# Designing an antibody Fv against a CBS domain-containing protein

The target is a CBS domain-containing protein from Pseudomonadota: MTERTVLQSIGQRHVLTVKPDASSYHAACAMTKAHCGSILIVDDAGAMLGILTERDLMTKIVAQRRDPEATPVSAIMTHNPHFIAPQTTVSDAVLIMKRHNFRHLPVVSSTSQLLGVFSIRDAMPRELAEAETMADEIDQEFTNVLS

Starting Fv, numbered sequentially along each chain: VH: QVQLPESGPRLVKPSETLSLTCSVSGESITKGVKAYTWIRQHPGKGLEWIGNIDYQGITYYSPSLKTRLTISIDTSKNQFYLRLNSATAADTAVYYCARIGPVAPTPNGGIYAMDVWGQGTTVTVSS VL: DIVMTQSPLSLPVTPGEPASISCRSSQSLLDDFGLTRLDWYLQKPGQSPQLLIYLVSNRASGVPDRFSGSGSGTYFTLKISRVEAEDVGVYYCMQDLQDPLTFGQGTKVEIK

Computed backbone of the complex, before any changes:
């Protein structure tokens, strides 16, 4: 069977965005209303500047006792986030996520159109297992080179 | 002000590799999501898309050229490149590089178009 | 591949008169977000192409309001309300709904 692409795995292609000067509180409310674990930050021209996740809000706002209304998303976002092509296989995307500790990856077309966000939750069990196998093969290669 | 001058040899012999450079000035190719494209124009004809590349090195190729085509990027030099192997007379054209950049925001992200073009460079494939 | 077909291919005009160029796509250009992925480019004599209209009807920065675009589905029109001498050149429609990106054949607008 042909392995799924990340585009095939995301069922709804809606993209949640805010401006960089939006408060972290506004972003948290928008993520909550849309049931999304991440939000993309775009400038006035529409170019993607960053990504903000639930983990960022927890670690950079709540755990740091910062005021979410006084802290713009640009101060806590991941700048210039890694993104993937729509034809990227789900197992390759999960491998990227595993190696970089990402749980969300923007999916971007050949013409820079934001098509959606791939979440680790979009992967099926066999795709997660394939990514683990690929990760183990890479780790074994490192061990062999160093030995 | 963004500029995209193309450069490279103007004459290429048949079977050799056609190689061009697009030098990006006025912006960093690593700032913000955008893509860069190669377009060509045969003598007396219209525009033909060759392929795109982004700053991460993800490439998209025209299917008619894919087997001979390599597009690459050097972020440290702020340049991207076109290589077309096994050149023939049919590859004689003016070659343009262009930016696919944001032209408007939407609730779902940005609208992108080929908003900045280089001046073009003529490549002739002839013995 | 999406085939883009322009008409007419040659359009002699008198300054001050209107001009109209049509573009037809072999399939709908509507994307999943409700946007119609059709752009127009102008290549003036001796120059590289420049963006004129994006998403059917939106003028690019610096484009005069005598240029307008319209259409939907598979049929699109670029209009120039009063042609000026600087408007001569070749006009191309282009789709970026899917790869490969494709252009129409071009419409050469020239002063008669």
């Amino acid at each position: 069977m042909t392995e799924r692409t990340v585009l095939q795995s995301i069922g709804q292609r809606h993209v949640l965005t805010v401006k960089p000067d939006a408060s972290s509180y506004h972003a948290a409310c928008a993520m909550t209303k849309a049931h999304c674990g991440s939000i993309l930050i775009v400038d006035d021209a529409g170019a993607m500047l960053g990504i903000l996740t639930e983990r960022d809000l927890m670690t950079k706002i709540v755990a740091q006792r910062r005021d979410p209304e006084a802290t713009p998303v640009s101060a806590i976002m991941t700048h210039n986030p890694h993104f993937i092509a729509p034809q990227t296989t789900v197992s390759d995307a999960v491998l990227i996520m595993k190696r970089h500790n990402f749980r969300h990856l923007p999916v971007v077309s050949s013409t820079s159109q934001l098509l959606g966000v791939f979440s680790i939750r979009d992967a099926m069990p066999r795709e997660l297992a394939e990514a683990e196998t690929m990760a183990d093969e890479i780790d074994q290669e490192f061990t062999n080179v160093l030995s | 002000q963004v500029q995209l001058p193309e450069s490279g040899p103007r004459l290429v012999k048949p079977s050799e590799t056609l190689s061009l450079t697009c030098s990006v000035s006025g912006e960093s190719i690593t700032k913000g999501v955008k893509a860069y494209t190669w377009i060509r124009q045969h003598p007396g004809k219209g525009l033909e898309w060759i392929g795109n590349i982004d700053y991460q090195g993800i490439t998209y190729y025209s299917p008619s050229l894919k087997t001979r085509l390599t597009i690459s990027i050097d972020t440290s030099k702020n340049q991207f490149y076109l290589r077309l192997n096994s050149a023939t007379a049919a590859d004689t054209a003016v070659y343009y590089c262009a930016r696919i950049g944001p032209v408007a925001p939407t609730p779902n992200g940005g609208i992108y178009a080929m908003d900045v073009w280089g001046q073009g460079t003529t490549v002739t494939v002839s013995s | 591949d999406i085939v883009m077909t322009q008409s007419p291919l040659s359009l002699p005009v008198t300054p001050g008169e209107p001009a109209s160029i049509s573009c037809r796509s072999s399939q709908s250009l509507l994307d999943d977000f409700g946007l119609t992925r059709l752009d127009w480019y102008l290549q003036k004599p001796g120059q590289s192409p420049q963006l004129l209209i994006y998403l059917v009807s939106n003028r690019a920065s610096g484009v005069p309001d005598r240029f307008s675009g319209s259409g939907s589905g598979t049929y699109f029109t670029l209009k120039i309300s009063r042609v000026e001498a600087e408007d001569v050149g070749v006009y191309y429609c282009m789709q970026d709904l899917q790869d490969p990106l494709t252009f129409g054949q071009g419409t050469k607008v020239e002063i008669k």

Every structure and binding effect described here is predicted by computation rather than measured.

## Round 1: light Asp99Tyr

What happens when light Asp99, in CDR-L3, becomes tyrosine?

Result: Affinity is expected to fall sharply. The aspartate hydrogen-bonds to target Ser110, and a bulky ring may not fit there, though the variant cannot be placed reliably. Aspartate stays.

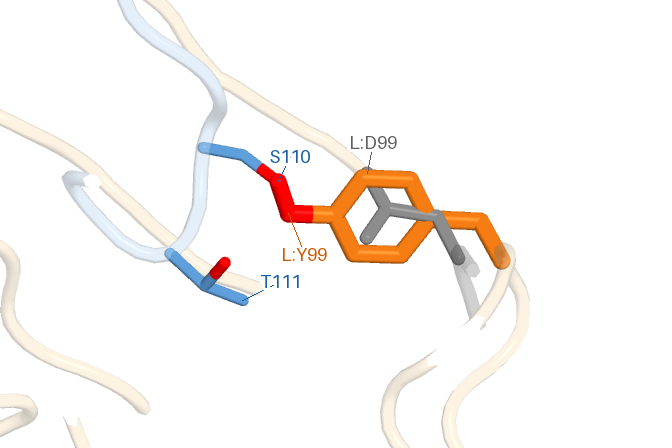
Light Asp99Tyr, with the old side chain gray, the new one orange, and target Ser110 and Thr111 blue. Each close-up shows one of several predicted models, with close polar atoms joined by dashes; some don't hold up in repeat predictions, and the text doesn't count them.

## Round 2: heavy Asn108Leu

How does leucine compare with heavy Asn108 in CDR-H3?

Result: The substitution is expected to reduce affinity greatly and is dropped. The asparagine only grazes target Val15, Thr17 and Leu114, and the variant's binding mode is uncertain, so contacts do not explain the loss.

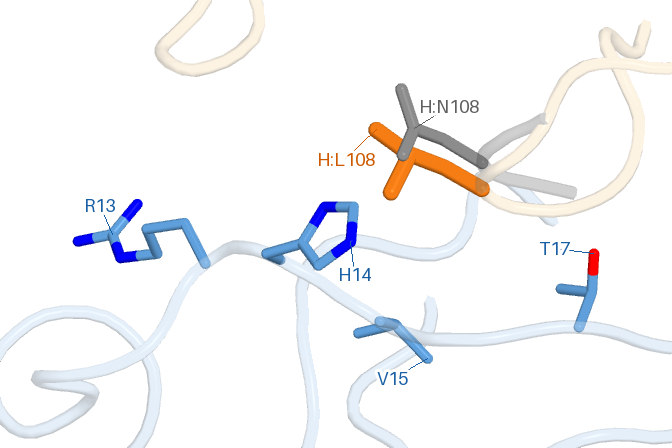
Heavy Asn108Leu beside target Arg13, His14, Val15 and Thr17.

## Round 3: light Arg37His

What does histidine do in place of light Arg37 in CDR-L1?

Result: Little change in affinity is expected. Arginine hydrogen-bonds to target Gln113, whereas histidine rests against it, suggesting that either contact serves. Arginine is retained.

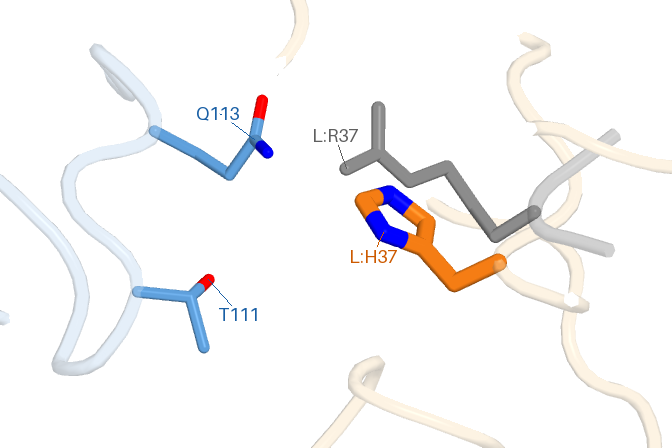
Light Arg37His near target Thr111 and Gln113.

## Round 4: heavy Tyr60Phe

Does it matter if heavy Tyr60, in CDR-H2, loses its hydroxyl to become phenylalanine?

Result: Predicted affinity holds steady. The ring still lies against target Ala85 and Ser110 and adds Ser109. Heavy Gln56 gains a hydrogen bond to target His82, while heavy Ala104 loses its backbone bond to target Ala45. The hydroxyl seems dispensable here, but tyrosine stays.

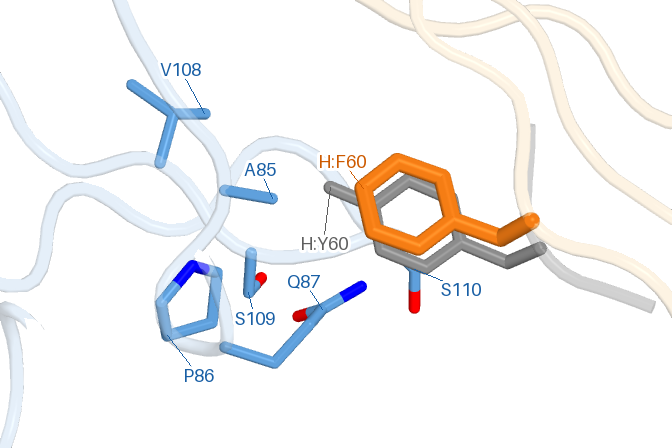
Heavy Tyr60Phe with target Ala85, Val108, Ser109 and Ser110.

## Round 5: heavy Gln56Tyr

What follows from replacing heavy Gln56 in CDR-H2 with tyrosine?

Result: A large reduction in affinity is expected, so glutamine remains. It contacts target His82 and Phe83 and hydrogen-bonds to the Phe83 backbone. The variant yields no dependable complex; perhaps a rigid ring cannot reach the backbone as a flexible amide does.

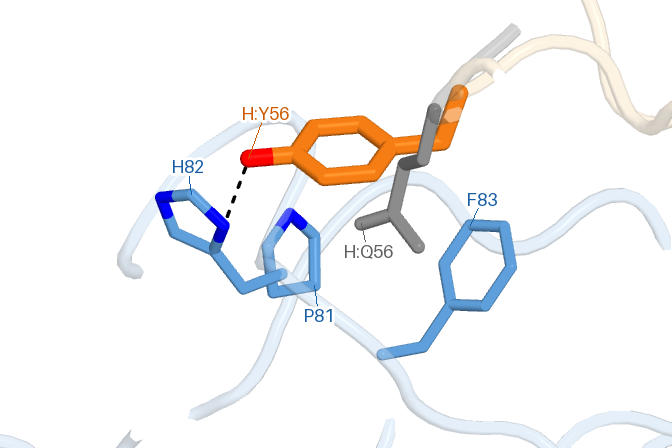
Heavy Gln56Tyr beside target Pro81, His82 and Phe83.

## Round 6: heavy Gln56His and Tyr112Leu

How does histidine at heavy 56 fare alongside leucine at heavy 112, in CDR-H3?

Result: Together they are expected to reduce affinity severely, and neither is kept. They alter both the glutamine contacting target His82 and Phe83 and the tyrosine lying against target Ser112. The new contacts are uncertain, and neither substitution can be blamed alone.

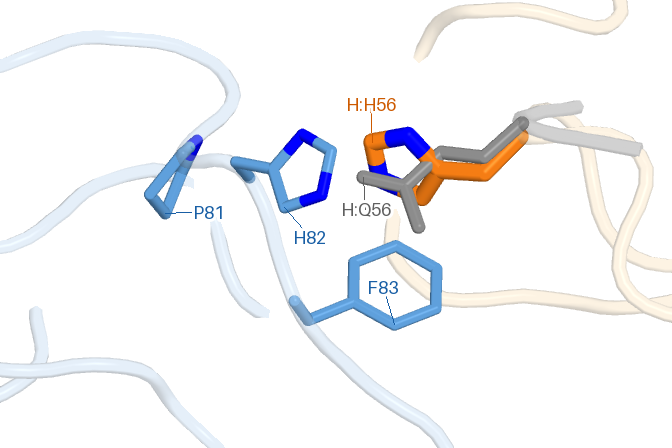
Heavy Gln56His, with the variant overlaid on the earlier design's pose, near target Pro81, His82 and Phe83.

## Round 7: heavy Tyr55Asp

What if heavy Tyr55 in CDR-H2 becomes aspartate?

Result: Expected affinity drops steeply, and tyrosine stays. Its ring sits against target Phe83. A small, charged carboxylate is probably a poor partner for that hydrophobic side chain, although no trustworthy model of the variant confirms this.

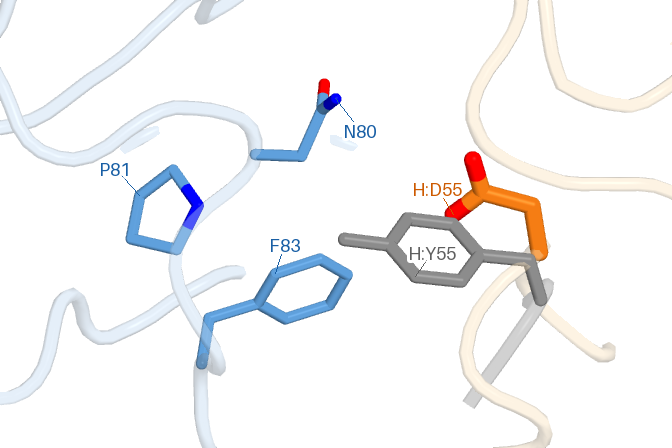
Heavy Tyr55Asp with target Asn80, Pro81 and Phe83.

## Round 8: heavy Pro105Ala

What is the effect of alanine in place of heavy Pro105 in CDR-H3?

Result: This is expected to enhance affinity, giving a new best design so far. Proline presses against target Asp44, whereas alanine only brushes the loop from Asp43 to Gly46. Lighter contact does not explain the gain; releasing proline's backbone constraint may let CDR-H3 settle more comfortably.

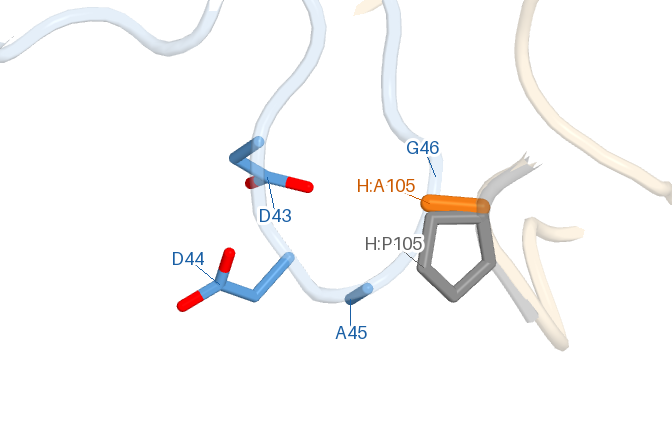
Heavy Pro105Ala beside target Asp43, Asp44, Ala45 and Gly46.

## Round 9: heavy Lys34Tyr and Tyr112Ala

What comes of pairing tyrosine at heavy 34, in CDR-H1, with alanine at heavy 112?

Result: The pair is expected to reduce affinity greatly and is discarded. In the best design so far, heavy Lys34 scarcely reaches target Ser112. Heavy Tyr112 lies against that serine, hydrogen-bonds to the target Met48 backbone, and bonds through its own backbone to target Gln113. Alanine could forfeit the side-chain contacts, or the added tyrosine could crowd the site, but the variant's placement is too uncertain to tell.

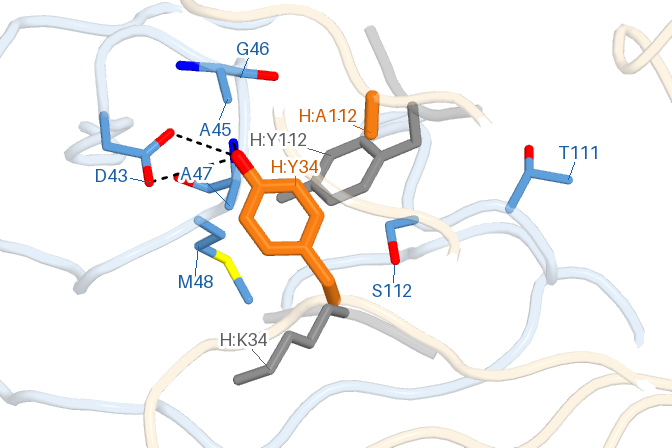
Heavy Lys34Tyr and Tyr112Ala near target Gly46, Ala47, Met48, Thr111 and Ser112.

## Round 10: heavy Asp54His

How does the design respond when heavy Asp54 in CDR-H2 becomes histidine?

Result: Enhanced affinity is expected, and His54 joins Ala105 in the heavy chain. Both aspartate and histidine touch target Phe83, but an aromatic, largely neutral ring plausibly suits it better than a negative charge.

Hydrogen bonds also shift. Heavy Gln56 switches from the backbone of target Phe83 to that of Asn80, heavy Tyr60 gains a bond to the target Ser109 backbone, and heavy Ala35 loses its backbone bond to target Ser112.

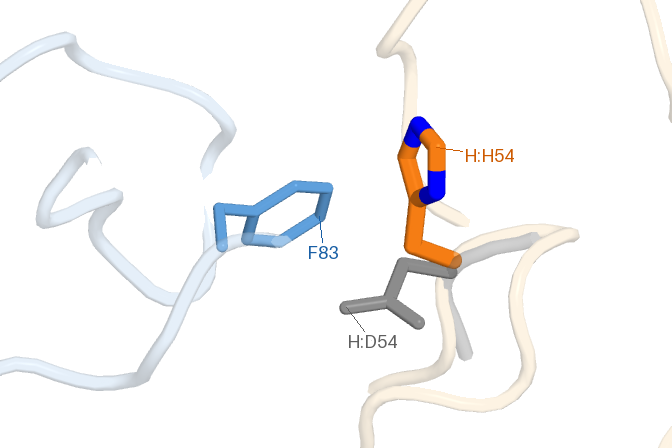
Heavy Asp54His beside target Phe83.

## Round 11: heavy Tyr112Trp

What does the larger ring of tryptophan do at heavy 112?

Result: Affinity is expected to stay about level. Tryptophan keeps the contact with target Ser112, hydrogen-bonds to its backbone, and reaches Ala47 and Thr111. Heavy Pro102 also meets target Ala45. These additions bring no clear predicted benefit, so the substitution is set aside.

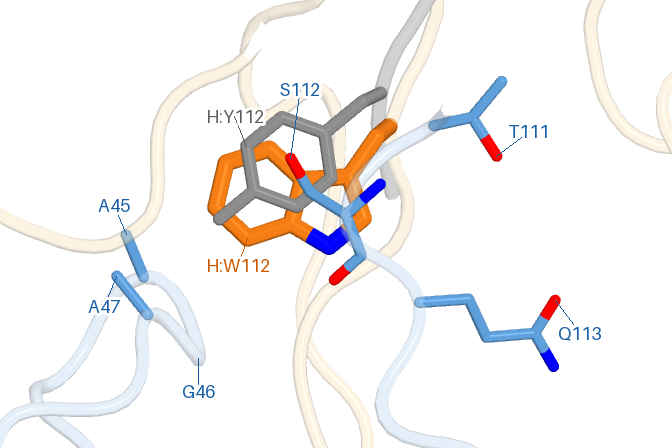
Heavy Tyr112Trp with target Ala47, Thr111, Ser112 and Gln113.

## Round 12: light Phe33Gln

What happens if light Phe33 in CDR-L1 gives way to glutamine?

Result: No appreciable shift in affinity is predicted. Packing against target His14, Val15 and Leu115 is exchanged for a hydrogen bond to the Leu114 backbone, while heavy His54 gains contact with target Ser110. These changes may offset one another. Phenylalanine remains.

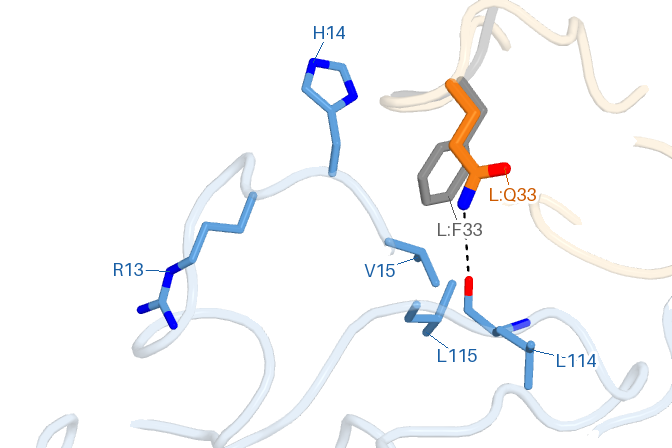
Light Phe33Gln near target Arg13, His14, Val15, Leu114 and Leu115.

## Round 13: heavy Gly110Thr

How does threonine fare in place of heavy Gly110 in CDR-H3?

Result: It is expected to reduce affinity sharply, so glycine stays. The backbone-to-backbone hydrogen bond with target Gly46 disappears, and threonine merely skims Ala45. Also lost are the bonds from heavy Gln56 to target Asn80, heavy Pro107 to target Thr17, and light Arg37 to target Gln113. A branched side chain may distort a loop shape that glycine permits.

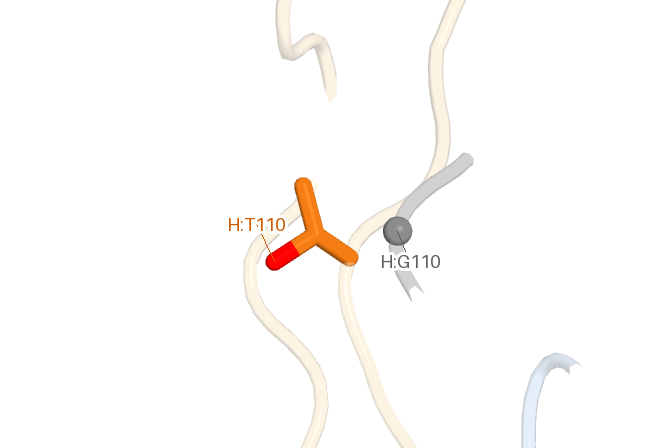
Heavy Gly110Thr, with the old binder overlaid on the new pose and no target residue near enough to draw.

## Round 14: heavy Ile100Leu and Tyr112Asn

What do leucine at heavy 100 and asparagine at heavy 112 do together in CDR-H3?

Result: The pair is expected to enhance affinity, and both are kept. Leucine contacts target Thr111 as isoleucine does, while asparagine trades tyrosine's packing against target Ser112 for a hydrogen bond to the Thr111 backbone. Heavy Pro102 now meets target Ala45, heavy Ile111 meets target Gln113, and heavy Asn108 bonds to the target Val15 backbone. The whole loop may sit better, but neither substitution can take sole credit.

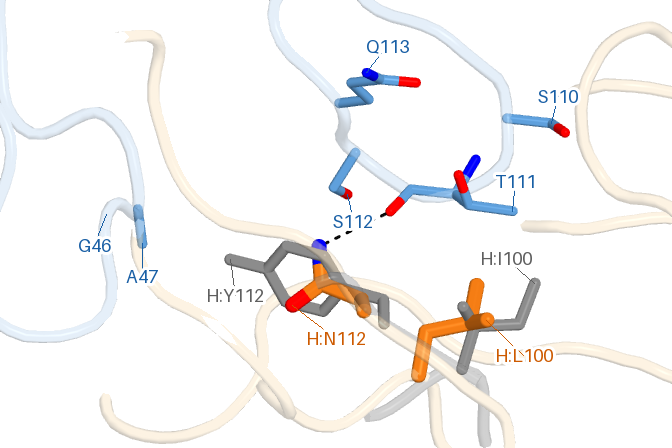
Heavy Ile100Leu and Tyr112Asn with target Ser110, Thr111, Ser112 and Gln113.

## The resulting design

The best design overall carries heavy Asp54His, Ile100Leu, Pro105Ala and Tyr112Asn, and is expected to bind far more strongly than the start.

Final sequence: VH: QVQLPESGPRLVKPSETLSLTCSVSGESITKGVKAYTWIRQHPGKGLEWIGNIHYQGITYYSPSLKTRLTISIDTSKNQFYLRLNSATAADTAVYYCARLGPVAATPNGGINAMDVWGQGTTVTVSS VL: DIVMTQSPLSLPVTPGEPASISCRSSQSLLDDFGLTRLDWYLQKPGQSPQLLIYLVSNRASGVPDRFSGSGSGTYFTLKISRVEAEDVGVYYCMQDLQDPLTFGQGTKVEIK

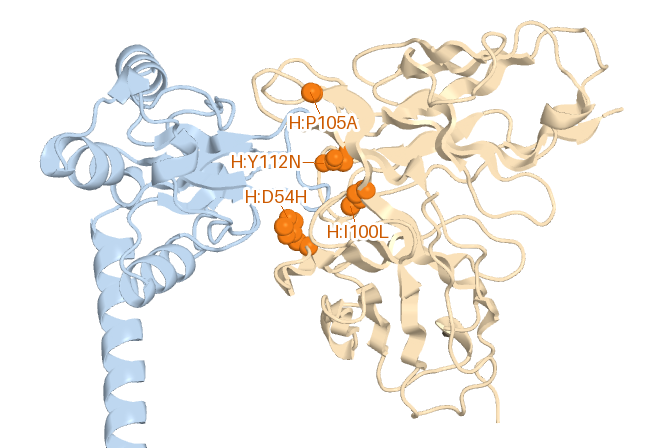
The final complex, with the target pale blue, the binder pale orange and the changed side chains as orange spheres.

## What this target wants from a binder

Around target Phe83, the predictions favor histidine over aspartate at heavy 54, with heavy Tyr55 and Gln56 hydrogen-bonding to target Asn80. At heavy 60, either tyrosine or phenylalanine can cover target Ala85 and Ser110.

Along the target loop from Ser110 to Gln113, they favor hydrogen bonds from light Asp99, light Arg37 and heavy Asn112, the last in combination with heavy Leu100 against target Thr111. Elsewhere in CDR-H3, they favor small residues at heavy 105 and 110, facing target Ala45 and Gly46, and asparagine at heavy 108. The light chain tolerates glutamine at 33 and histidine at 37.

The predictions argue against aspartate at heavy 55, tyrosine at heavy 56 or light 99, leucine at heavy 108 and threonine at heavy 110. The heavy pairs Gln56His with Tyr112Leu and Lys34Tyr with Tyr112Ala are also disfavored.